# Mutating a nanobody against a Ditrysia chemosensory protein

The target was a chemosensory protein from Ditrysia: MRSWLICLCVLTVVVTCHSQAPNRYENFNADAIIQNDRILLAYYKCVMDKGPCTRDGKNFKRVLPETLATACGRCNPKQKTIVRKLLLGIRSKSEPRFLELLDKYNPDRSNRDALYAFLVTGN

The starting binder was a 116-residue nanobody (VHH): EVQLVESGGGLVQPGRSLTLSCAASGFTNDGTTLGWYRQAPGKQRELVAAILDDMTYYADSVKGRFTISRDNAKNSIYLQMNSLRPEDTALYYCAAKDHLTQRRYWGQGTQVTVSS

Here is the predicted structure of the unmutated complex.
Amino acid sequence: MRSWLICLCVLTVVVTCHSQAPNRYENFNADAIIQNDRILLAYYKCVMDKGPCTRDGKNFKRVLPETLATACGRCNPKQKTIVRKLLLGIRSKSEPRFLELLDKYNPDRSNRDALYAFLVTGN
Amino acid sequence: EVQLVESGGGLVQPGRSLTLSCAASGFTNDGTTLGWYRQAPGKQRELVAAILDDMTYYADSVKGRFTISRDNAKNSIYLQMNSLRPEDTALYYCAAKDHLTQRRYWGQGTQVTVSS
């Protein structure tokens, strides 16, 4: 806890505020989801407002607008892996569903080339 | 288990074309990206082009000149390199990325030299 640090930010800007937030999705099991067609479809329905969401489904849905708009530009490495697995998993089962998801969350088609590069390259 | 074998490299004059081939085998799932990297002397290896199903990627330096393609019947990918420039000179590697295991696999490389 750095309450004095907040007070001292005026004095020593280079002294970084300590923030030790755990990465979201550290415990997210994308492999279990993509290996079960019923579970994967349930996640698709959750993010498309066509079915209920689990806690993990809500977390994934919450990040989709920014994720698609930035091609996961603010994702850490574990988040990139999870997002890529889920999106490619959805696409592998149904390209029309994948395209509907993109149209819902990125209707202006911004960053589509960057998104496809993110999915293909594995970077 | 995973095997990547490149061919088609050689010495060509600037402005000419060359086709690289890579025979790929040993994949256990459909979620594998295949692609081409290159490494020029003294430089870092860079991604040139990649393909996953019908989705493709090209580095800006080769966009419009190079085309990656896939022949599923032969389990092969190709890199058509047109309008070659001296800066395209490099050792070209076929590569695979398995998105389930996060493993990358590399071929042995084939040399492309573009020299006037």

The site was mostly helical. It included target Ile34, a stretch from Thr81 to Phe98, and the segment from Tyr116 to Thr121, which ran into a loop at Gly122 and Asn123. Numbering is sequential along each chain and follows no antibody scheme.

All structures and binding effects here were computed, so however plausible, they remain unmeasured predictions. Each step mutated the template, meaning the best design up to that point, and was compared with it.

## Step 1: p.Asp53Gly + p.Asp54Gly

Both CDR2 aspartates formed salt bridges with target Arg91, and Asp54 also lay near the like-charged target Glu95. Replacing them with glycines was expected to help, and this became the template.

The glycines hardly touched the target, but binder Met55 traded target Arg91 for Phe98 and Leu119. Relief of charge repulsion, or a more flexible loop, may have outweighed the lost salt bridges. Neither mutation was tested alone.

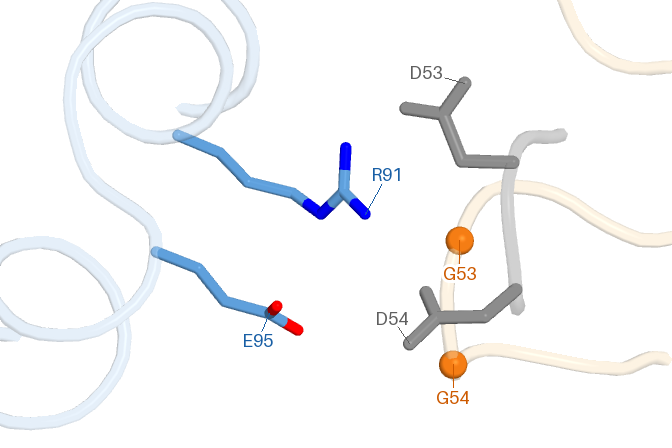
Binder p.Asp53Gly + p.Asp54Gly beside target Arg91 and Glu95, with old side chains in gray, new ones in orange and target residues in blue. The close-ups each come from a single predicted structure, whose polar contacts are dashed; the discussion ignores those that don't recur across predictions.

## Step 2: p.Thr33Met + p.Gly54Tyr

Thr33 in CDR1 rested against target Val120 and hydrogen-bonded to its backbone, while binder Gly54 only grazed target Arg91 and Glu95. The predicted effect was neutral, so the template stayed.

Met33 contacted target Val120 and Asn123 without the hydrogen bond. Tyr54 bonded to target Glu95 and lay against Tyr116. Gains and losses may have cancelled.

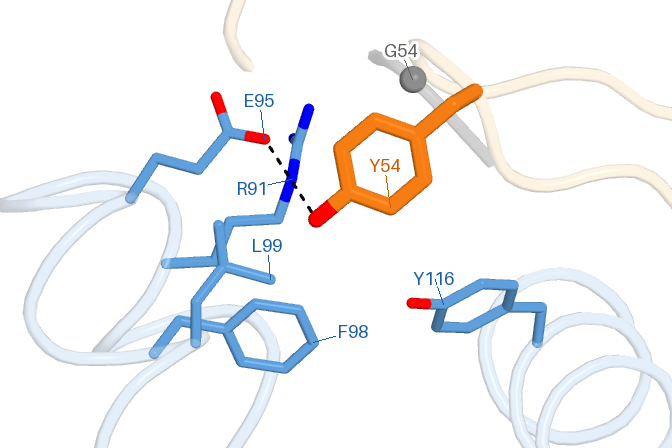
Binder p.Gly54Tyr among target Arg91, Glu95, Phe98 and Tyr116.

## Step 3: p.Thr56Pro

Thr56 in CDR2 brushed target Tyr116 and Val120. Proline performed about equally in silico and was not kept.

Pro56 made no lasting contact. The pose shifted, and binder Leu52 moved from target Leu88 to Arg91 and Val120, apparently an even exchange.

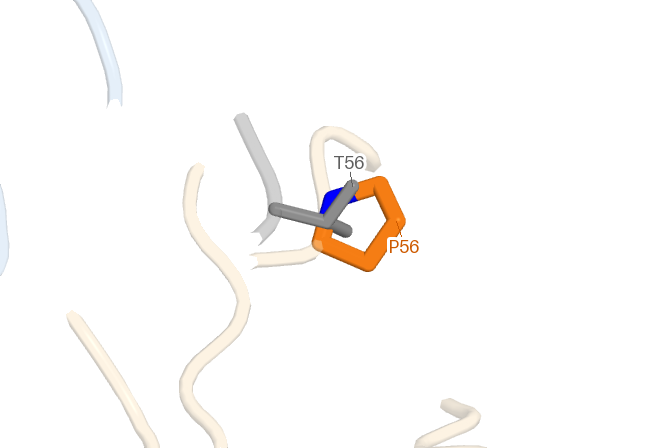
Binder p.Thr56Pro, with no target residue close enough to draw.

## Step 4: p.Gly53Arg + p.Gly54Asp

The two CDR2 glycines made only glancing contact around target Arg91. With the charged pair in their place, the design underperformed the template in silico.

Binder Arg53 formed a salt bridge with target Glu95, and binder Asp54 formed one with target Arg91. Each also sat near the other's like-charged partner, so repulsion and lost flexibility may have outweighed the attraction.

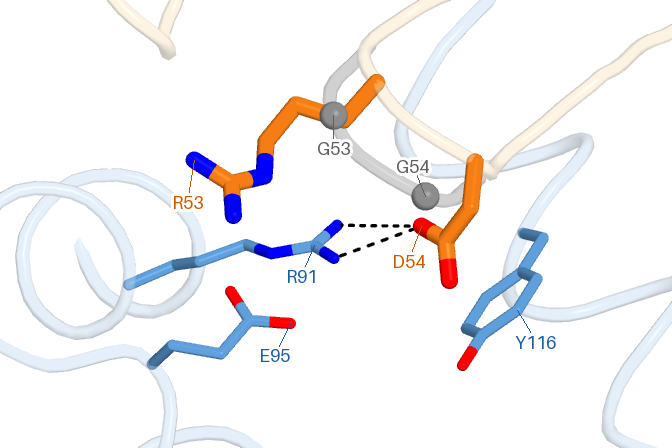
Binder p.Gly53Arg + p.Gly54Asp with target Arg91, Glu95 and Tyr116.

## Step 5: p.Ile51Leu + p.Gly53Leu

In CDR2, Ile51 barely reached target Val120, and Gly53 barely reached target Arg91. Two leucines were expected to make little difference and were not adopted.

Leu51 stayed marginal, while Leu53 lay against target Arg91 and Ser92, its backbone bonding to Arg91. The pose shifted and binder Leu47 lost target Thr121, perhaps offsetting the added packing.

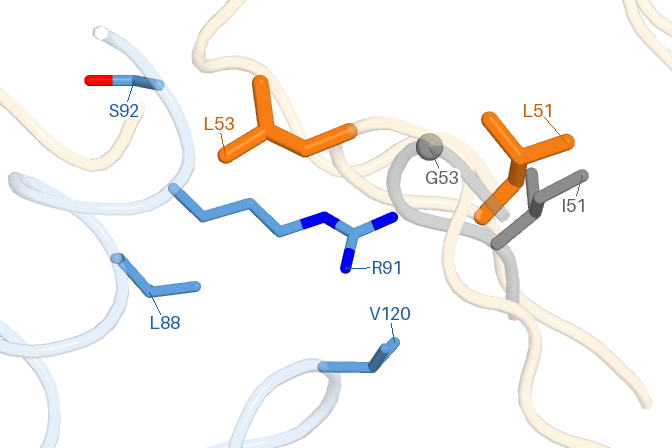
Binder p.Ile51Leu + p.Gly53Leu near target Leu88, Arg91, Ser92 and Val120.

## Step 6: p.Thr33Trp + p.Ala50Phe

Binder Thr33 bonded to the backbone of target Val120, a residue that Ala50 in CDR2 just skimmed. The predicted effect of making both aromatic was strongly negative.

No reliable pose emerged, so there were no new contacts to read. Crowding around Val120 was a plausible cause, though the blame could not be divided.

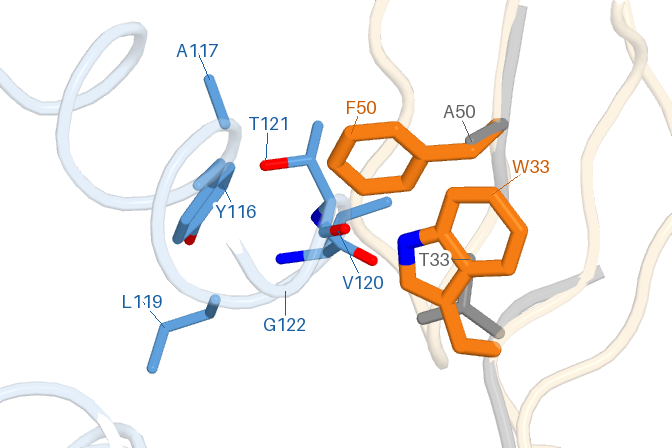
Binder p.Thr33Trp + p.Ala50Phe laid onto the template's pose, near target Tyr116, Leu119, Val120 and Thr121.

## Step 7: p.Gln102Arg

Gln102 in CDR3 lightly touched target Thr81 and Lys85. Arginine here was expected to hurt.

It bonded to the backbone of target Asn123 but also pressed against Lys85, bringing two positive charges together. Binder Thr33 and His99 both lost their hydrogen bonds to the target Val120 backbone. Repulsion at the edge may thus have disturbed the center of the interface.

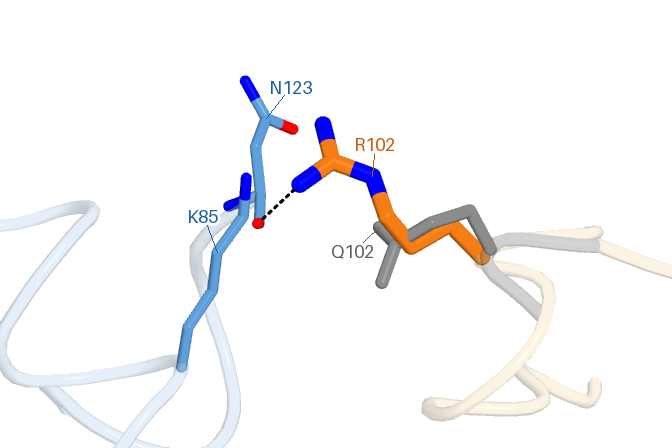
Binder p.Gln102Arg with target Lys85 and Asn123, the old binder laid onto the new pose.

## Step 8: p.Thr56Ile + p.Thr101Ser

Binder Thr56 grazed target Tyr116 and Val120, and Thr101 in CDR3 had no stable partner. The pair matched the template in silico without replacing it.

Ile56 only brushed target Tyr116, and Ser101 stayed unengaged. Both positions probably contributed little.

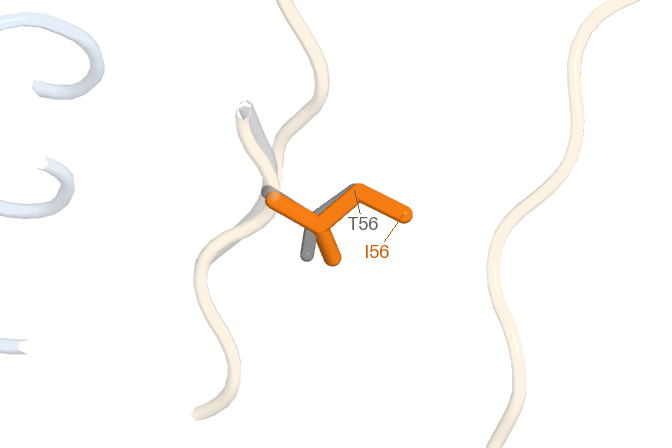
Binder p.Thr56Ile, with no target residue within drawing range.

## Step 9: p.Ala50Tyr + p.Lys97Gln

Binder Ala50 was in faint contact with target Val120, as Lys97 in CDR3 was with target Gly122. These mutations were expected to hurt badly.

The variant could not be placed with confidence. Tyrosine may not have fitted where alanine sat, but an effect of losing the lysine could not be excluded.

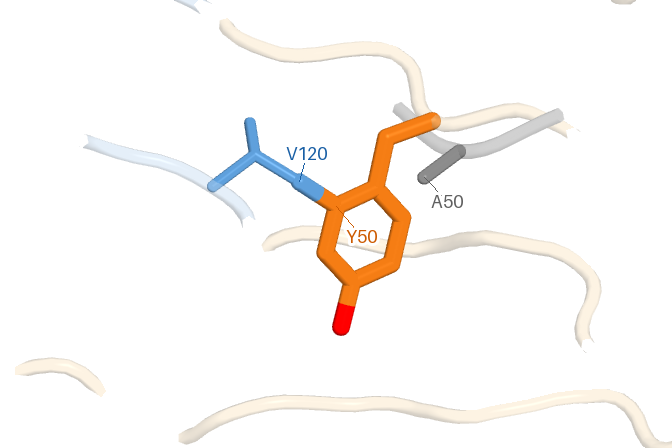
Binder p.Ala50Tyr next to target Val120.

## Step 10: p.Ala50Val + p.Gly53Asp

Binder Ala50 and Gly53 scarcely touched target Val120 and Arg91, respectively. The predicted effect of this pair was negative.

Val50 now packed against Val120, and Asp53 restored its salt bridge to Arg91. However, binder Met55 lost target Phe98, Tyr116 and Leu119. The local gains probably cost more valuable hydrophobic packing nearby.

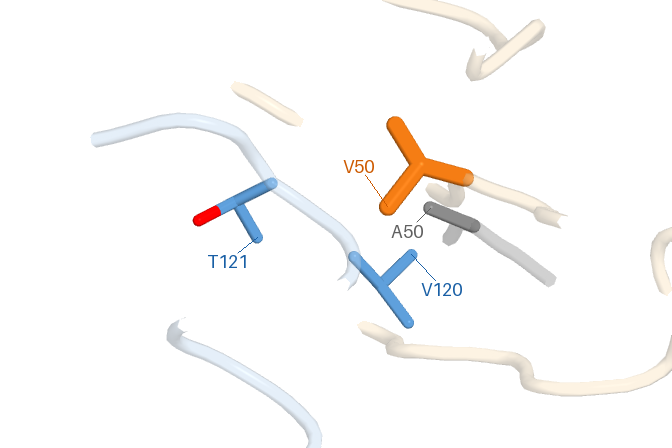
Binder p.Ala50Val beside target Val120 and Thr121.

## Step 11: p.Ala50Ser + p.Gly53Arg

The same two binder residues, at the fringes of target Val120 and Arg91, became serine and arginine. In silico, the variant underperformed by a wide margin.

There was no trustworthy pose to explain why. Arginine near target Arg91, or a hydroxyl in nonpolar surroundings, could have contributed.

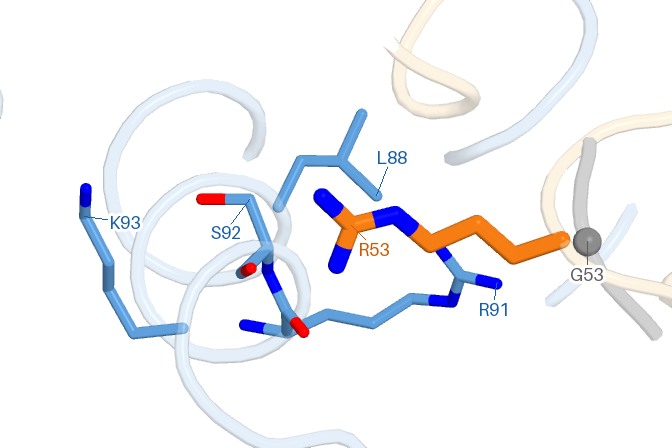
Binder p.Gly53Arg laid onto the template's pose, with target Leu88, Arg91, Ser92 and Lys93.

## Step 12: p.Thr33Ser

Binder Thr33 contacted target Val120 through both packing and a backbone hydrogen bond. Serine had a positive predicted effect and was carried forward.

Ser33 kept both interactions, so the contacts did not explain the gain. Dropping a methyl group while retaining the hydroxyl may have eased the fit.

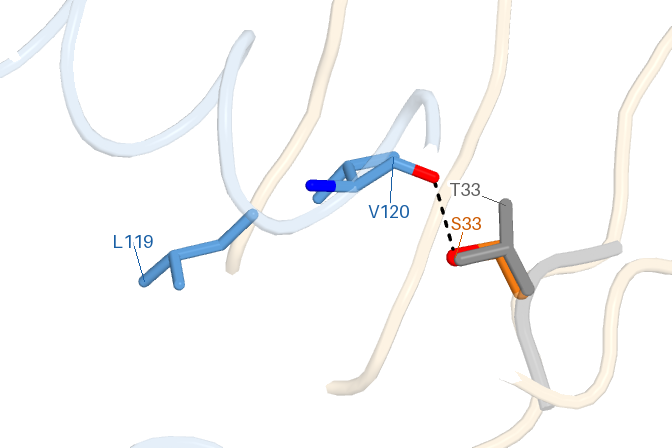
Binder p.Thr33Ser with target Leu119 and Val120.

## Step 13: p.Ser33Tyr

The binder's new Ser33 sat against target Val120 and bonded to its backbone. Tyrosine was expected to hurt severely.

No dependable pose was found. Tryptophan had featured in a similar result, whereas methionine was tolerated in step 2, suggesting that this spot could accommodate a flexible chain but not a rigid ring.

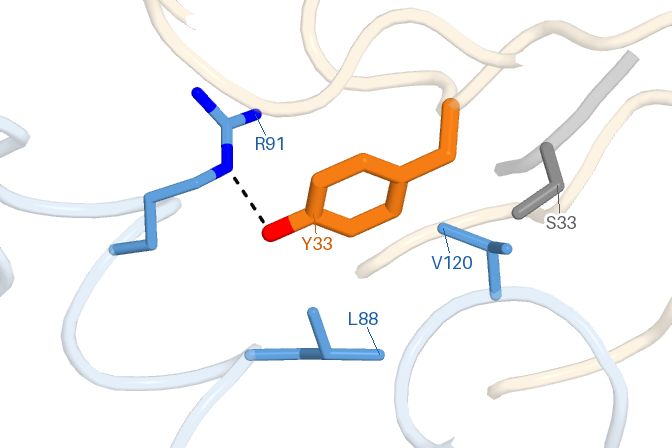
Binder p.Ser33Tyr near target Leu88, Arg91 and Val120.

## Step 14: p.Gly31Phe + p.Lys97Phe

Gly31 in CDR1 had no persistent contact, and binder Lys97 only skimmed target Gly122. The double phenylalanine variant outperformed the template in silico and replaced it.

Phe31 covered target Ile34, Leu88, Gly89 and Ser92, while Phe97 settled against target Gly122. The backbone of binder Leu100 also gained a hydrogen bond to target Lys85. Burying more nonpolar surface was the likely benefit, although neither ring's share was isolated.

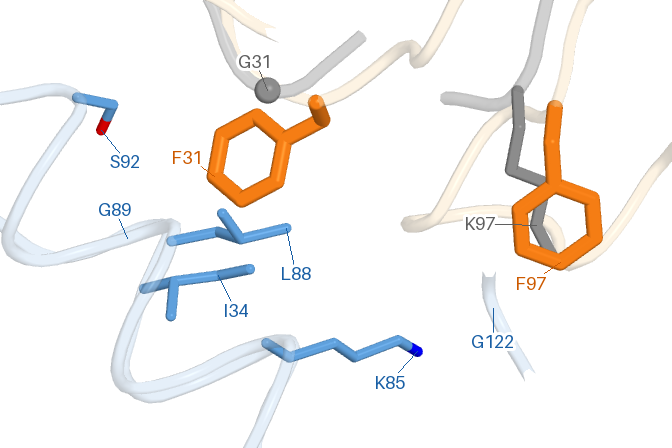
Binder p.Gly31Phe + p.Lys97Phe with target Ile34, Lys85, Leu88, Gly89, Ser92 and Gly122.

## Step 15: p.Asn29Pro + p.Thr101Ser

Neither Asn29 in CDR1 nor Thr101 in CDR3 engaged the target consistently. The predicted effect was negligible, and the template stood.

The replacements made no regular contact either. Binder Gln102 gained a hydrogen bond to target Thr81 while binder His99 lost one to target Val120, possibly balancing out.

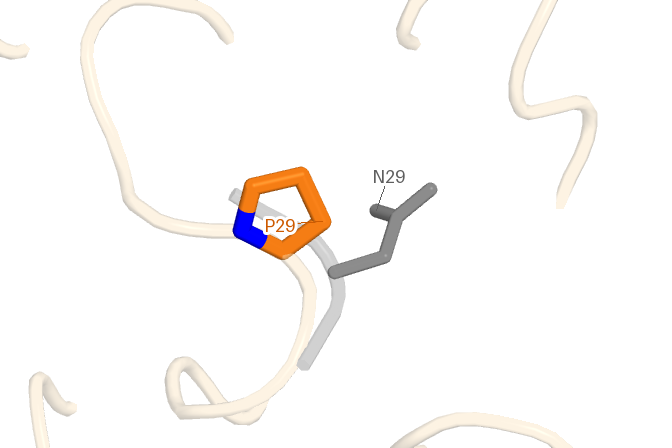
Binder p.Asn29Pro, with no target residue near enough to show.

## Step 16: p.Gly53Thr + p.His99Ile

Binder Gly53 grazed target Arg91. His99 in CDR3 lay against target Arg84 and Leu88 and bonded to the backbones of Leu119 and Val120. Changing both was expected to hurt.

Thr53 gained hydrogen bonds to Arg91. Ile99 preserved the packing but lost both backbone bonds, which its hydrocarbon side chain could not make. That loss was a likely cause, though Thr53 may have shared the blame.

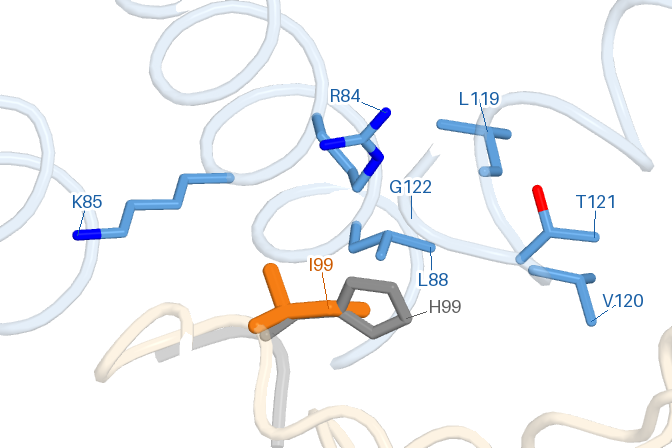
Binder p.His99Ile among target Arg84, Leu88, Leu119 and Val120.

## Step 17: p.Leu52Met + p.Met55Ile

In CDR2, Leu52 touched target Leu88, and Met55 reached target Arg91, Phe98, Tyr116, Leu119 and Val120. The predicted effect was large and negative.

Met52 kept target Leu88 and added Val120, but Ile55 missed target Phe98 and Leu119. Binder Asp30 and Phe31 also lost target Ser92. The shorter, branched isoleucine probably lacked methionine's reach, although the two mutations were not separated.

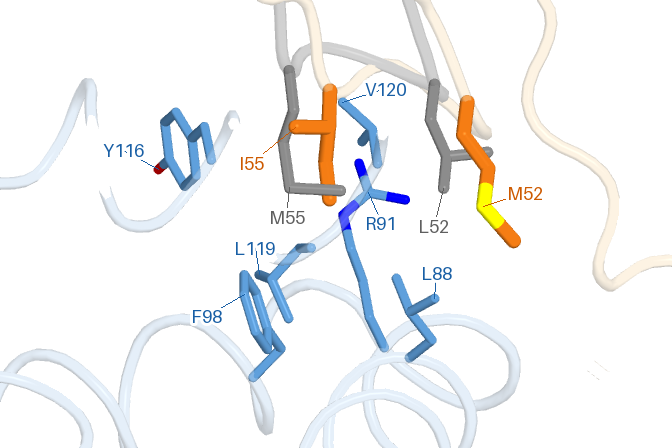
Binder p.Leu52Met + p.Met55Ile with target Leu88, Arg91, Phe98, Tyr116, Leu119 and Val120.

## The final design and what this target wanted

The best design carried p.Gly31Phe + p.Thr33Ser + p.Asp53Gly + p.Asp54Gly + p.Lys97Phe: EVQLVESGGGLVQPGRSLTLSCAASGFTNDFTSLGWYRQAPGKQRELVAAILGGMTYYADSVKGRFTISRDNAKNSIYLQMNSLRPEDTALYYCAAFDHLTQRRYWGQGTQVTVSS

Built from steps 1, 12 and 14, it far outperformed the starting nanobody in silico, and its interface was predicted with confidence.

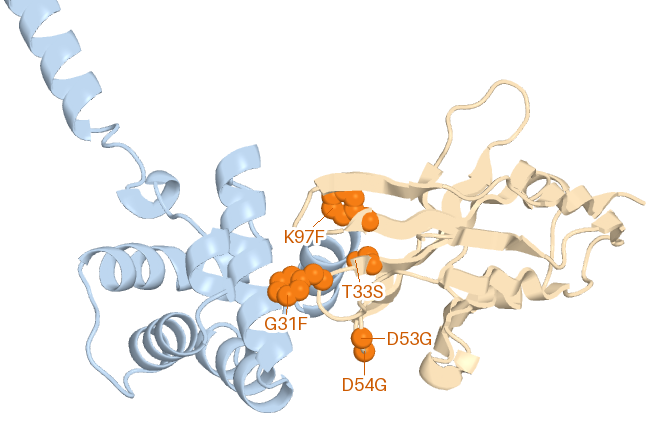
The whole final complex, with the target in pale blue, the binder in pale orange and side chains that differ from the start as orange spheres.

The predictions favored broad nonpolar coverage. Binder position 55 seemed to need a long, flexible side chain reaching target Phe98 and Leu119. Aromatic rings at binder positions 31 and 97 were favored together, one over the target's Ile34 and Leu88 patch and the other against Gly122. Binder Leu52 added packing against target Leu88, and binder Leu47 and Tyr57 flanked target Thr121.

The favored polar contacts went mainly to the target backbone at Leu119 and Val120. They came from a small hydroxyl side chain at binder position 33 and a histidine at 99 that could both pack and bond. Glycines suited binder positions 53 and 54, although variants with Leu53 or Tyr54 were tolerated.

On the binder, the predictions argued against aromatic rings at 33 and against arginine at 102, beside target Lys85. On the evidence of paired mutations only, they also disfavored charges at 53 and 54, isoleucine at 55 or 99, and every replacement tried for Ala50.